Tuning a minibinder against a phage morphogenesis protein

A tyrosine stood on one of the helices of the target, a phage morphogenesis protein from Flavobacteriales, offering a flat ring for nonpolar contact and a hydroxyl for hydrogen bonding. It belonged to a broad site of helices, loops and β-strand, against which a 63-residue minibinder had been designed. All structures and outcomes described here were computed rather than measured.

Target sequence, possibly a single domain of the protein: MRRENNAQEFDRLRAKYRNFKRTIPQKAAITMVNFFKRNFNVGGFVDVPFQKWKKSGYPGARTTMVRSGNTRREIKKIQVSESRVVVGIGNHNHYAKIHNEGGEILITPKMRRFFWAKYKESGKEYWKWLALTTKTHIDIPQRKFIGDSKALEKTLDRMIISELKKILL

Starting binder: MRRLLRVLRELFRELRRRGLSRFSEEDIDEEDVSYSIRNTPFGIEVFISDKFQNFLMKLFDLR

The predicted pose of the binder on its target:
């Protein structure tokens, strides 16, 4: 009699676990996408401690802002399976990668023509300086928005714990 | 990861209290409860080990 009641509870438990197993990879992917998109809302990389993005003295800051908005939208689920969840940006967004990691960009004649055109358009002297500089490279400060973090681990753990506890309800 | 392990142990105790699991707490190995996060060139990867998947199957006594 008591074992028949346990058999019914086992069947309900198995059904809830199978649903958890089927759905948790997608829930994790969504959690990760939302976590990384939040970095653009708060202006830094959410970690322990929080890594605030430095304010740019670069006169293209508004243009960088527009490209950062496009990068935010390109954070996607790349692969979602029961054993592996991959979230990232598309390979086409090379500018996103250099901003995430920081680095140097070679100044080319084409870029100098672009800077000169921007000077003509805006009147901002910084564009003229970029067009005429003897420097060979532009330094891109790191603005990390995607990567491993302790905060992400805590967020994933919290989500997984919440879903596991539902199995018992 | 430590918080997740603690919650899995609490879940296990509750299942035993209800008479729904035959496994003891010493069957839970910290190495069995893991997922890893890795950087990739364009993002991040979360991997769940075969050991952890097998642990969850044992915990819920699945066929």
């Amino acid at each position: 009699m008591r074992r028949e009641n346990n058999a019914q509870e086992f069947d309900r438990l198995r059904a809830k676990y199978r649903n958890f197993k089927r759905t948790i990879p997608q829930k994790a992917a969504i959690t990760m996408v939302n976590f990384f998109k939040r970095n653009f809302n708060v202006g830094g990389f959410v970690d322990v401690p929080f890594q605030k993005w430095k304010k740019s003295g670069y006169p293209g800051a508004r243009t960088t802002m527009v490209r950062s908005g496009n990068t935010r939208r390109e954070i996607k689920k790349i692969q979602v399976s029961e054993s592996r969840v991959v979230v990232g940006i598309g390979n086409h967004n090379h500018y996103a990668k250099i901003h995430n990691e920081g680095g140097e960009i070679l100044i080319t004649p084409k870029m100098r023509r672009f800077f000169w055109a921007k000077y003509k358009e805006s009147g901002k002297e910084y564009w003229k300086w970029l067009a005429l500089t003897t420097k060979t490279h532009i330094d891109i400060p790191q603005r990390k928005f995607i990567g491993d973090s302790k905060a992400l681990e805590k967020t994933l753990d919290r989500m997984i714990i919440s879903e596991l506890k539902k199995i018992l309800l | 990861m430590r918080r997740l392990l603690r919650v899995l142990r609490e879940l296990f105790r509750e299942l035993r209290r209800r008479g729904l699991s035959r496994f003891s707490e010493e069957d839970i190995d910290e190495e069995d409860v893991s997922y890893s996060i890795r950087n990739t060139p364009f993002g991040i990867e979360v991997f769940i080990s075969d050991k952890f998947q097998n642990f969850l199957m044992k915990l819920f006594d699945l066929r």

In the starting model, the binder's second helix and the loop after it gathered around that tyrosine, the target's Tyr17. Its first helix lay along the target's Ile161, Leu164 and Leu168, and its second strand formed backbone hydrogen bonds with the target's Val85 and Val87. Each mutant was made from the incumbent, the best design up to that point, and compared with it.

Once L62A was made, binding was expected to stay level with the incumbent. The binder's Leu62, in the terminal loop, had rested against the target's Arg14 and Tyr17, whereas the short alanine kept no lasting contact. The binder's Gln53 and Met57 picked up contacts with Tyr17, which may have offset the loss. The starting design remained the incumbent.

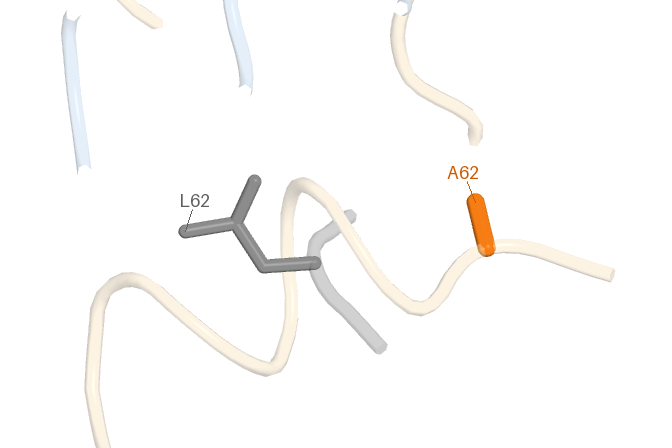
L62A, with the old binder laid onto the new pose and no target residue near enough to draw; in the close-ups the old side chain is gray, the new one orange and target residues blue. Throughout, dashed lines are the polar contacts of just the one model drawn; a bond that most other predictions lack is treated as absent in the text.

When E45R was introduced, predicted binding declined. Glu45, on the binder's second strand, had lain against the target's Arg84 and Val86 and formed a salt bridge with Arg84. The mutant could not be placed reliably on the target. Arginine put a positive charge beside another, so the lost charge pairing was a likely cause.

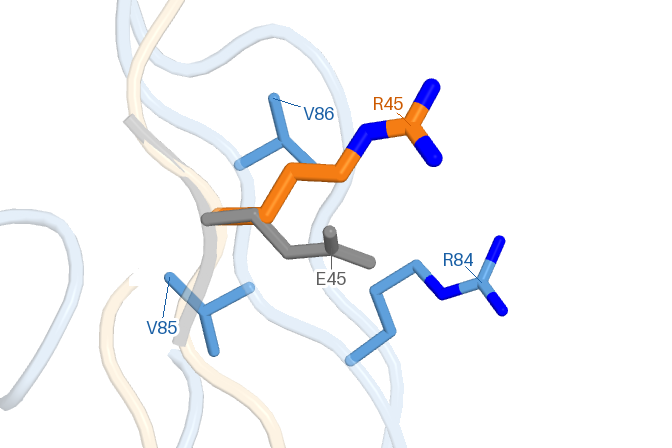
E45R beside the target's Arg84, Val85 and Val86.

Against the incumbent, E45L was predicted to make a poorer binder. Again the model settled on no trustworthy arrangement. Leucine might have suited the target's Val86, but it could not pair with Arg84. Since a neutral side chain also fell short, repulsion alone seemed insufficient to explain the arginine result, and the glutamate itself probably contributed.

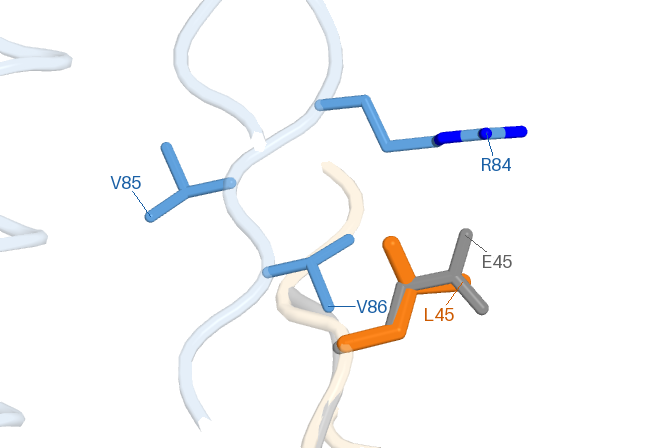
E45L beside the target's Arg84, Val85 and Val86.

L8K was expected to weaken binding. Leu8, on the binder's first helix, had met the target's Leu164, and lysine held no consistent contact there. A salt bridge appeared between the binder's Glu10 and the target's Lys165, but nonpolar contacts with the target's Phe10, Leu152 and Ile161 dropped away. A charged side chain was presumably a poor replacement in a leucine-to-leucine contact, which benefits from excluding water.

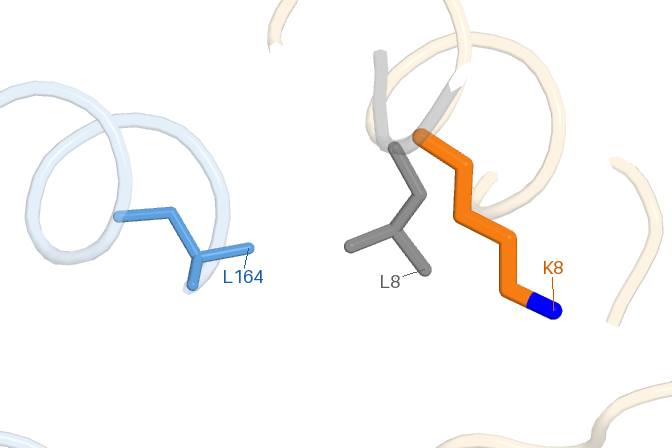
L8K near the target's Leu164.

Introduced into this binder, I37V was a neutral change for predicted binding. Ile37, on the binder's first strand, had reached the target's Asp148, Leu152 and Glu153, while valine retained only Asp148. Valine is a carbon shorter but has the same branching near the backbone, which suits strands, and that may have been enough. The incumbent stayed.

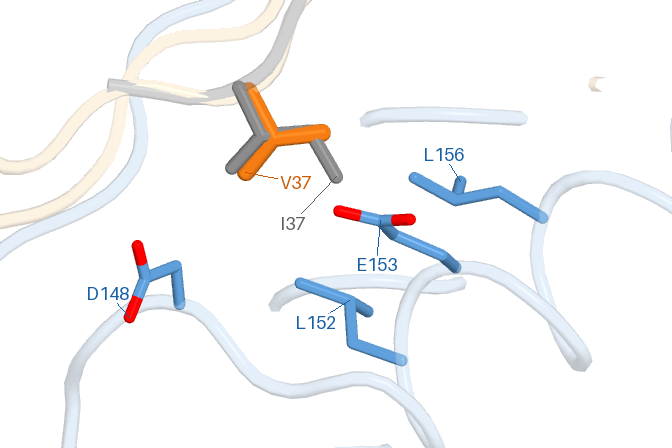
I37V among the target's Asp148, Leu152, Glu153 and Leu156.

For this binder, I37A hindered binding in the prediction. Alanine only grazed the target's Asp148. Farther off, the binder's Ile48 lost its backbone hydrogen bond with the target's Ser83, and the binder's Arg38 came close to the like-charged target Arg84. Together with the valine mutant, this suggested that position 37 could spare some length but needed enough branched bulk to keep the strands seated.

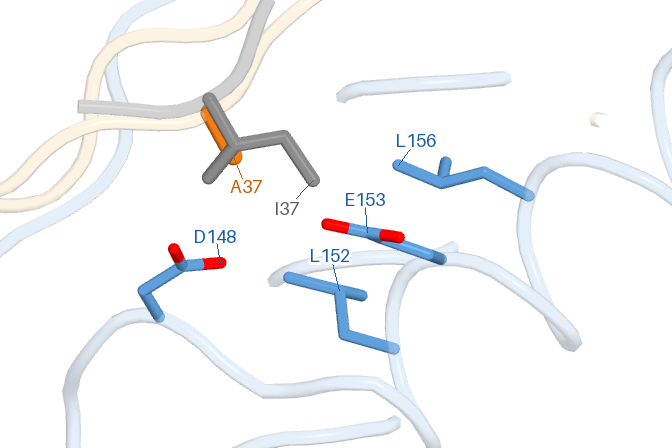
I37A among the target's Asp148, Leu152, Glu153 and Leu156.

With V7L in place, binding was expected to decrease relative to the incumbent. On the binder's first helix, old and new side chains both touched the target's Ile161. The binder's Leu4 gained a contact with Ile161 as its Arg3 lost one. The larger leucine may have shifted the helix, but the contacts gave no clear explanation.

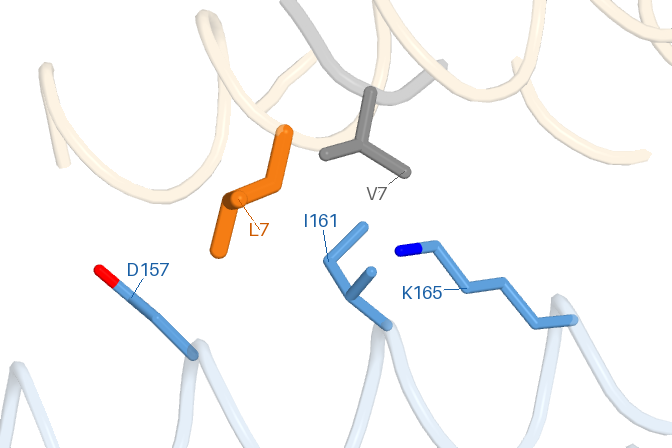
V7L near the target's Asp157, Ile161 and Lys165.

When L4N was introduced, predicted binding fell sharply. Leu4, early in the binder's first helix, had only brushed the target's Asp157, Ile160, Ile161 and Leu164, yet the mutant yielded no dependable model of the complex. Asparagine is polar and a poor helix former, so it may have unsettled the helix or sat badly over this largely nonpolar patch. Light contact evidently did not mean that a position was free to change.

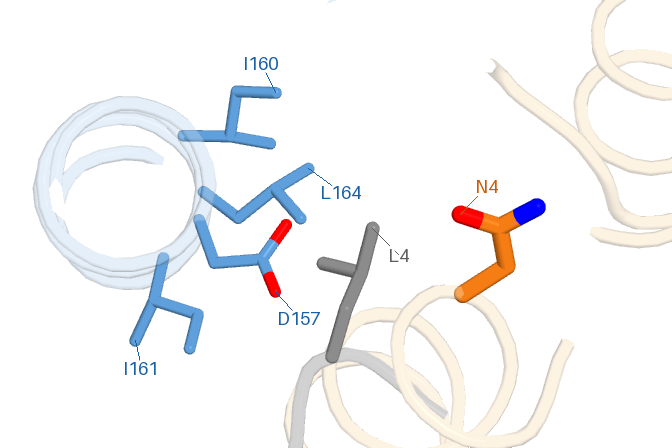
L4N, laid onto the earlier design's pose, with the target's Asp157, Ile160, Ile161 and Leu164.

Against the incumbent, V46A/L56I was predicted to leave the binder weaker. The binder's Val46 had touched the target's Met32 while pairing its backbone with Val85, and Leu56, on the binder's second helix, had leaned on the target's Tyr17. The mutant's placement was uncertain. Alanine removed bulk from a strand and isoleucine brought β-branching into a helix; either could have been responsible.

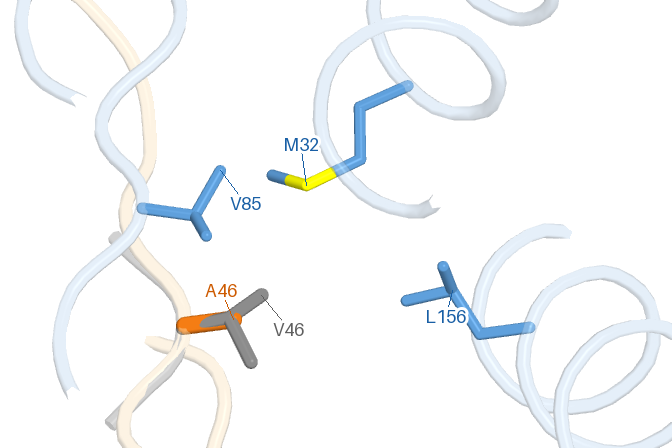
V46A with the target's Met32, Val85 and Leu156.

F42R was expected to leave binding about as it was. Phe42, in the loop before the binder's second strand, had contacted the target's Ile89, Asn91 and Lys97 and shared a backbone hydrogen bond with Ile89. Arginine instead formed a hydrogen bond with the target's Gln79, and the binder's Asn39 and Ile44 lost contacts with the target's Asp148. The loop apparently could trade its aromatic contacts for a polar one at little cost. The incumbent was retained.

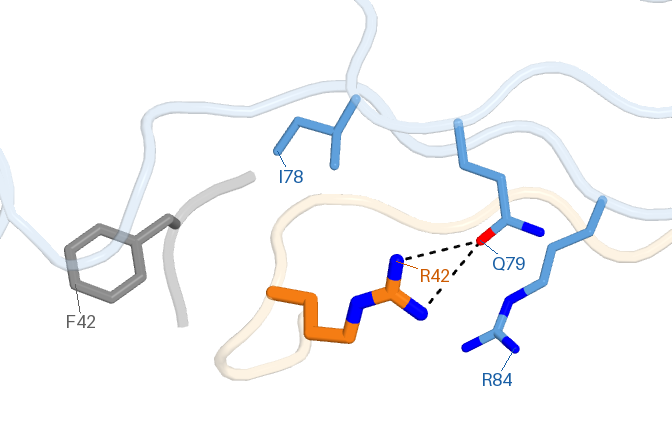
F42R, with the old binder laid onto the new pose, near the target's Ile78, Gln79 and Arg84.

Introduced into this binder, L4M/S21I was a setback for predicted binding. The binder's Leu4 had skimmed the patch around the target's Ile160, and its loop residue Ser21 had only just reached the target's Phe10. No convincing complex emerged. Methionine kept position 4 nonpolar, so leucine's particular shape may have mattered, though isoleucine at position 21 could equally have caused the decline.

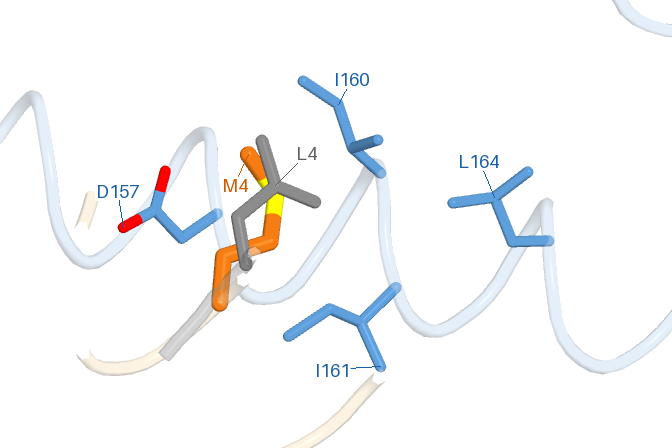
L4M with the target's Asp157, Ile160, Ile161 and Leu164.

For this binder, L20W/E45V was predicted to hinder binding. The binder's loop residue Leu20 had nestled against the target's Asn6, Glu9 and Phe10, and Glu45 had paired with the target's Arg84. The mutant could not be positioned with confidence. Losing the salt bridge was consistent with the earlier results at position 45, so the effect of the bulky tryptophan remained unknown.

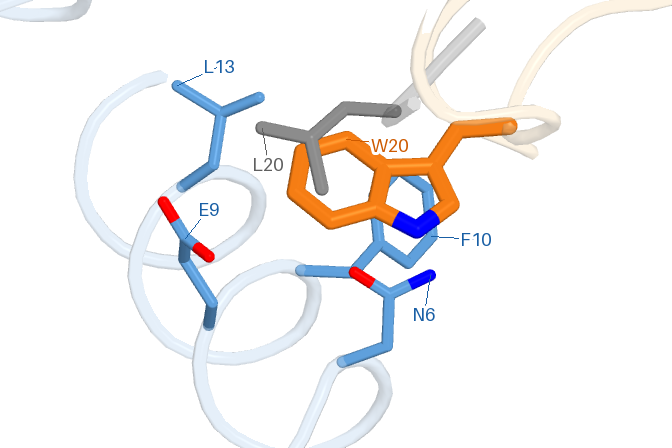
L20W with the target's Asn6, Glu9, Phe10 and Leu13.

Once F42E was made, binding was expected to increase relative to the incumbent. The binder's loop gave up the phenylalanine's contacts with the target's Ile89, Asn91 and Lys97, and the glutamate formed a salt bridge with the target's Arg84. The binder's Phe47 also settled against the target's Ser83 and Arg84, and its Ile37 reached Leu156. As with arginine at this position, the contacts from Asn39 and Ile44 to the target's Asp148 were lost. An acid near Arg84 plausibly made the difference between a tolerated substitution and a helpful one. This mutant became the incumbent.

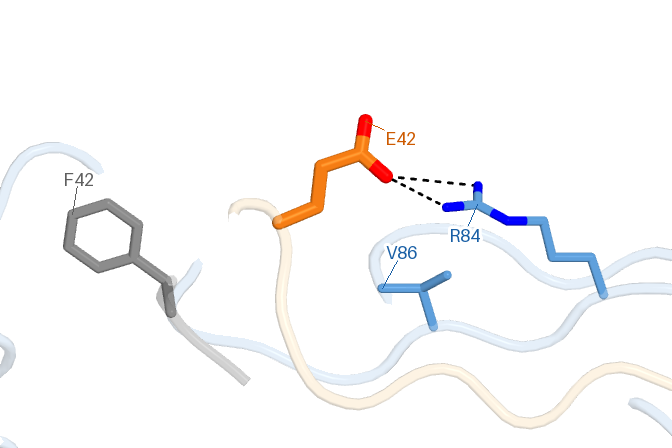
F42E, with the old binder laid onto the new pose, near the target's Arg84 and Val86.

When V46I was introduced into the new incumbent, predicted binding declined. On the binder's second strand, isoleucine kept valine's contact with the target's Met32 and its backbone bond to Val85, and also reached Leu156. The neighboring binder residue Phe47, however, lost touch with the target's Ser83. The extra carbon may have crowded an already snug space, so the added contact brought no net benefit.

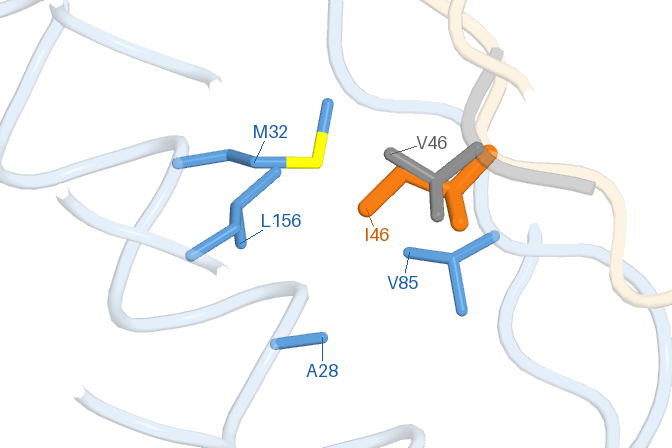
V46I among the target's Ala28, Met32, Val85 and Leu156.

Against the incumbent, L11I was predicted to make a better binder. In the incumbent's model, Leu11 on the binder's first helix touched the target's Leu168 but no longer Leu164. Isoleucine reached both, with no other contact changes. The two side chains are the same size, so the gain probably came from a shape that better fitted the pair of target leucines. L11I was carried forward with F42E.

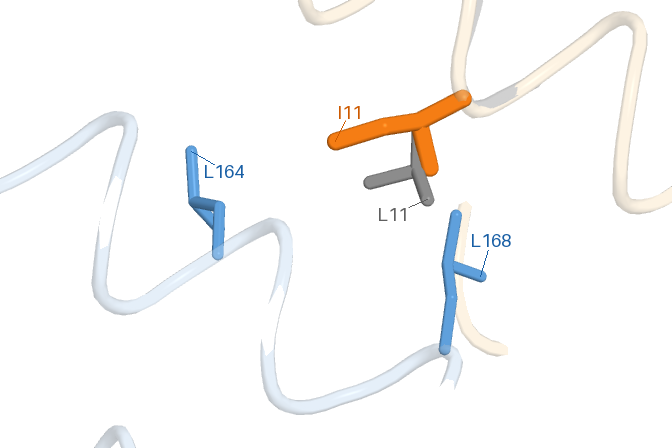
L11I against the target's Leu164 and Leu168.

E14L was expected to weaken binding. Glu14, on the binder's first helix, had lain against the target's Leu168, and leucine did likewise. But the binder's Arg18 lost its hydrogen bond to the Leu168 backbone, while its Ile11 and Phe60 lost contact with the target's Leu164 and Leu13, respectively. The glutamate may have helped position Arg18, one helical turn away, a role that leucine could not fill.

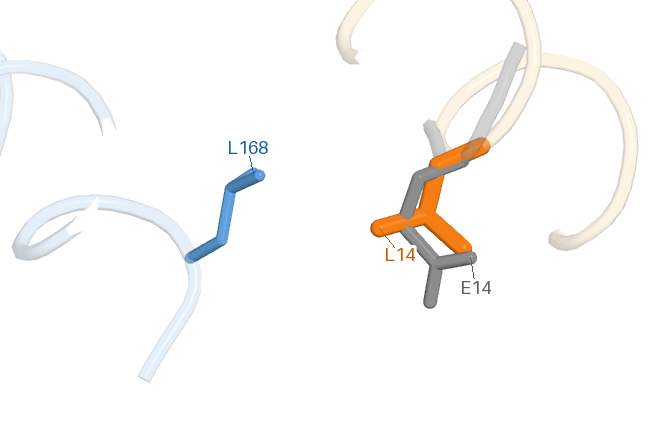
E14L against the target's Leu168.

Introduced into this binder, I44V/M57D was an improvement for predicted binding. On the binder's second strand, valine preserved isoleucine's contacts with the target's Met32, Phe36 and Gly147 and its backbone pairing with Val87. On the second helix, Met57 had hardly reached the target's Tyr17 and Lys21, whereas aspartate lay against Tyr17, hydrogen-bonded with it and formed a salt bridge with Lys21. The binder's Asn39 regained its bond to the target's Asp148 backbone, and Pro41 formed one with the target's Lys97. Meanwhile the binder's Glu42 exchanged its salt bridge with Arg84 for contact with the target's Ile78, and Leu62 left the target's Arg14. The aspartate's polar contacts offered an appealing explanation, but neither substitution was tested alone. Both were kept.

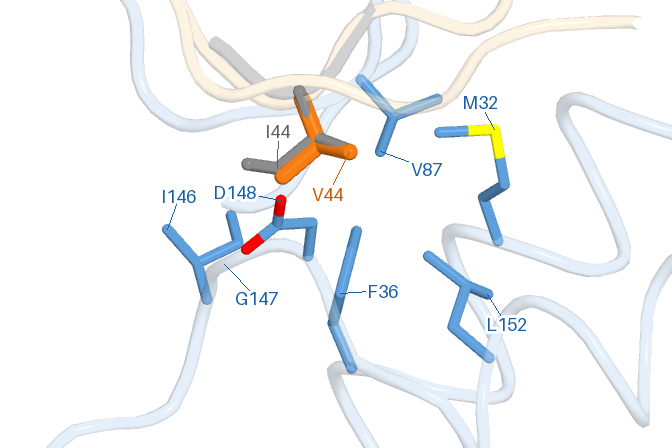
I44V among the target's Met32, Phe36, Val87, Ile146, Gly147, Asp148 and Leu152.

The best design overall carried L11I/F42E/I44V/M57D. It was predicted to bind far better than the starting design, and its interface was modelled with confidence.

Final binder: MRRLLRVLREIFRELRRRGLSRFSEEDIDEEDVSYSIRNTPEGVEVFISDKFQNFLDKLFDLR

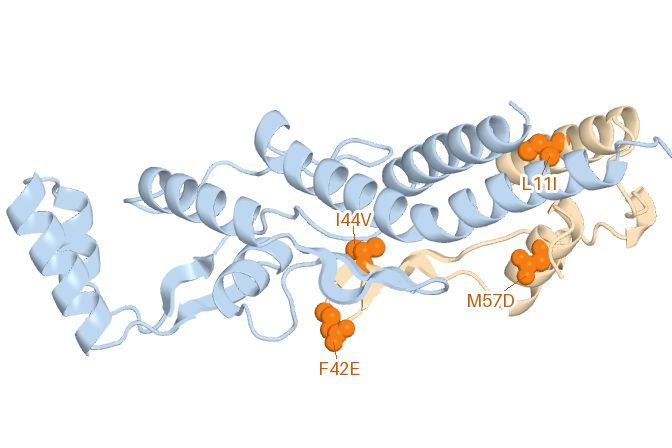
The whole final complex, with the target pale blue, the binder pale orange and the side chains that differ from the start as orange spheres.

Along the target's helical patch of Ile160, Ile161, Leu164 and Leu168, the predictions favored closely fitted aliphatic side chains on the binder: leucine at 4 and 8, valine at 7 and isoleucine at 11. They disfavored asparagine at 4, lysine at 8 and the larger leucine at 7. At the edge of that patch, they preferred glutamate to leucine at 14.

Along the target's strand, the predictions favored intact backbone pairing and compact branched binder residues, with valine at 46, valine at 44 as part of a double substitution, and isoleucine or valine at 37. Alanine at 37 and isoleucine at 46 were best avoided. Binder position 45 called for glutamate opposite the target's Arg84, since every mutant that replaced it fared worse. Glutamate was also preferred at 42, although its own salt bridge did not persist.

Around the target's Tyr17, the favored design placed the binder's Leu56 and Phe60 against the tyrosine and Asp57 within reach of both Tyr17 and the target's Lys21, while Leu62 appeared dispensable in the starting design. Overall, the predictions favored a close fit on the nonpolar surfaces and acidic partners for the target's nearby basic residues, rather than simply more bulk.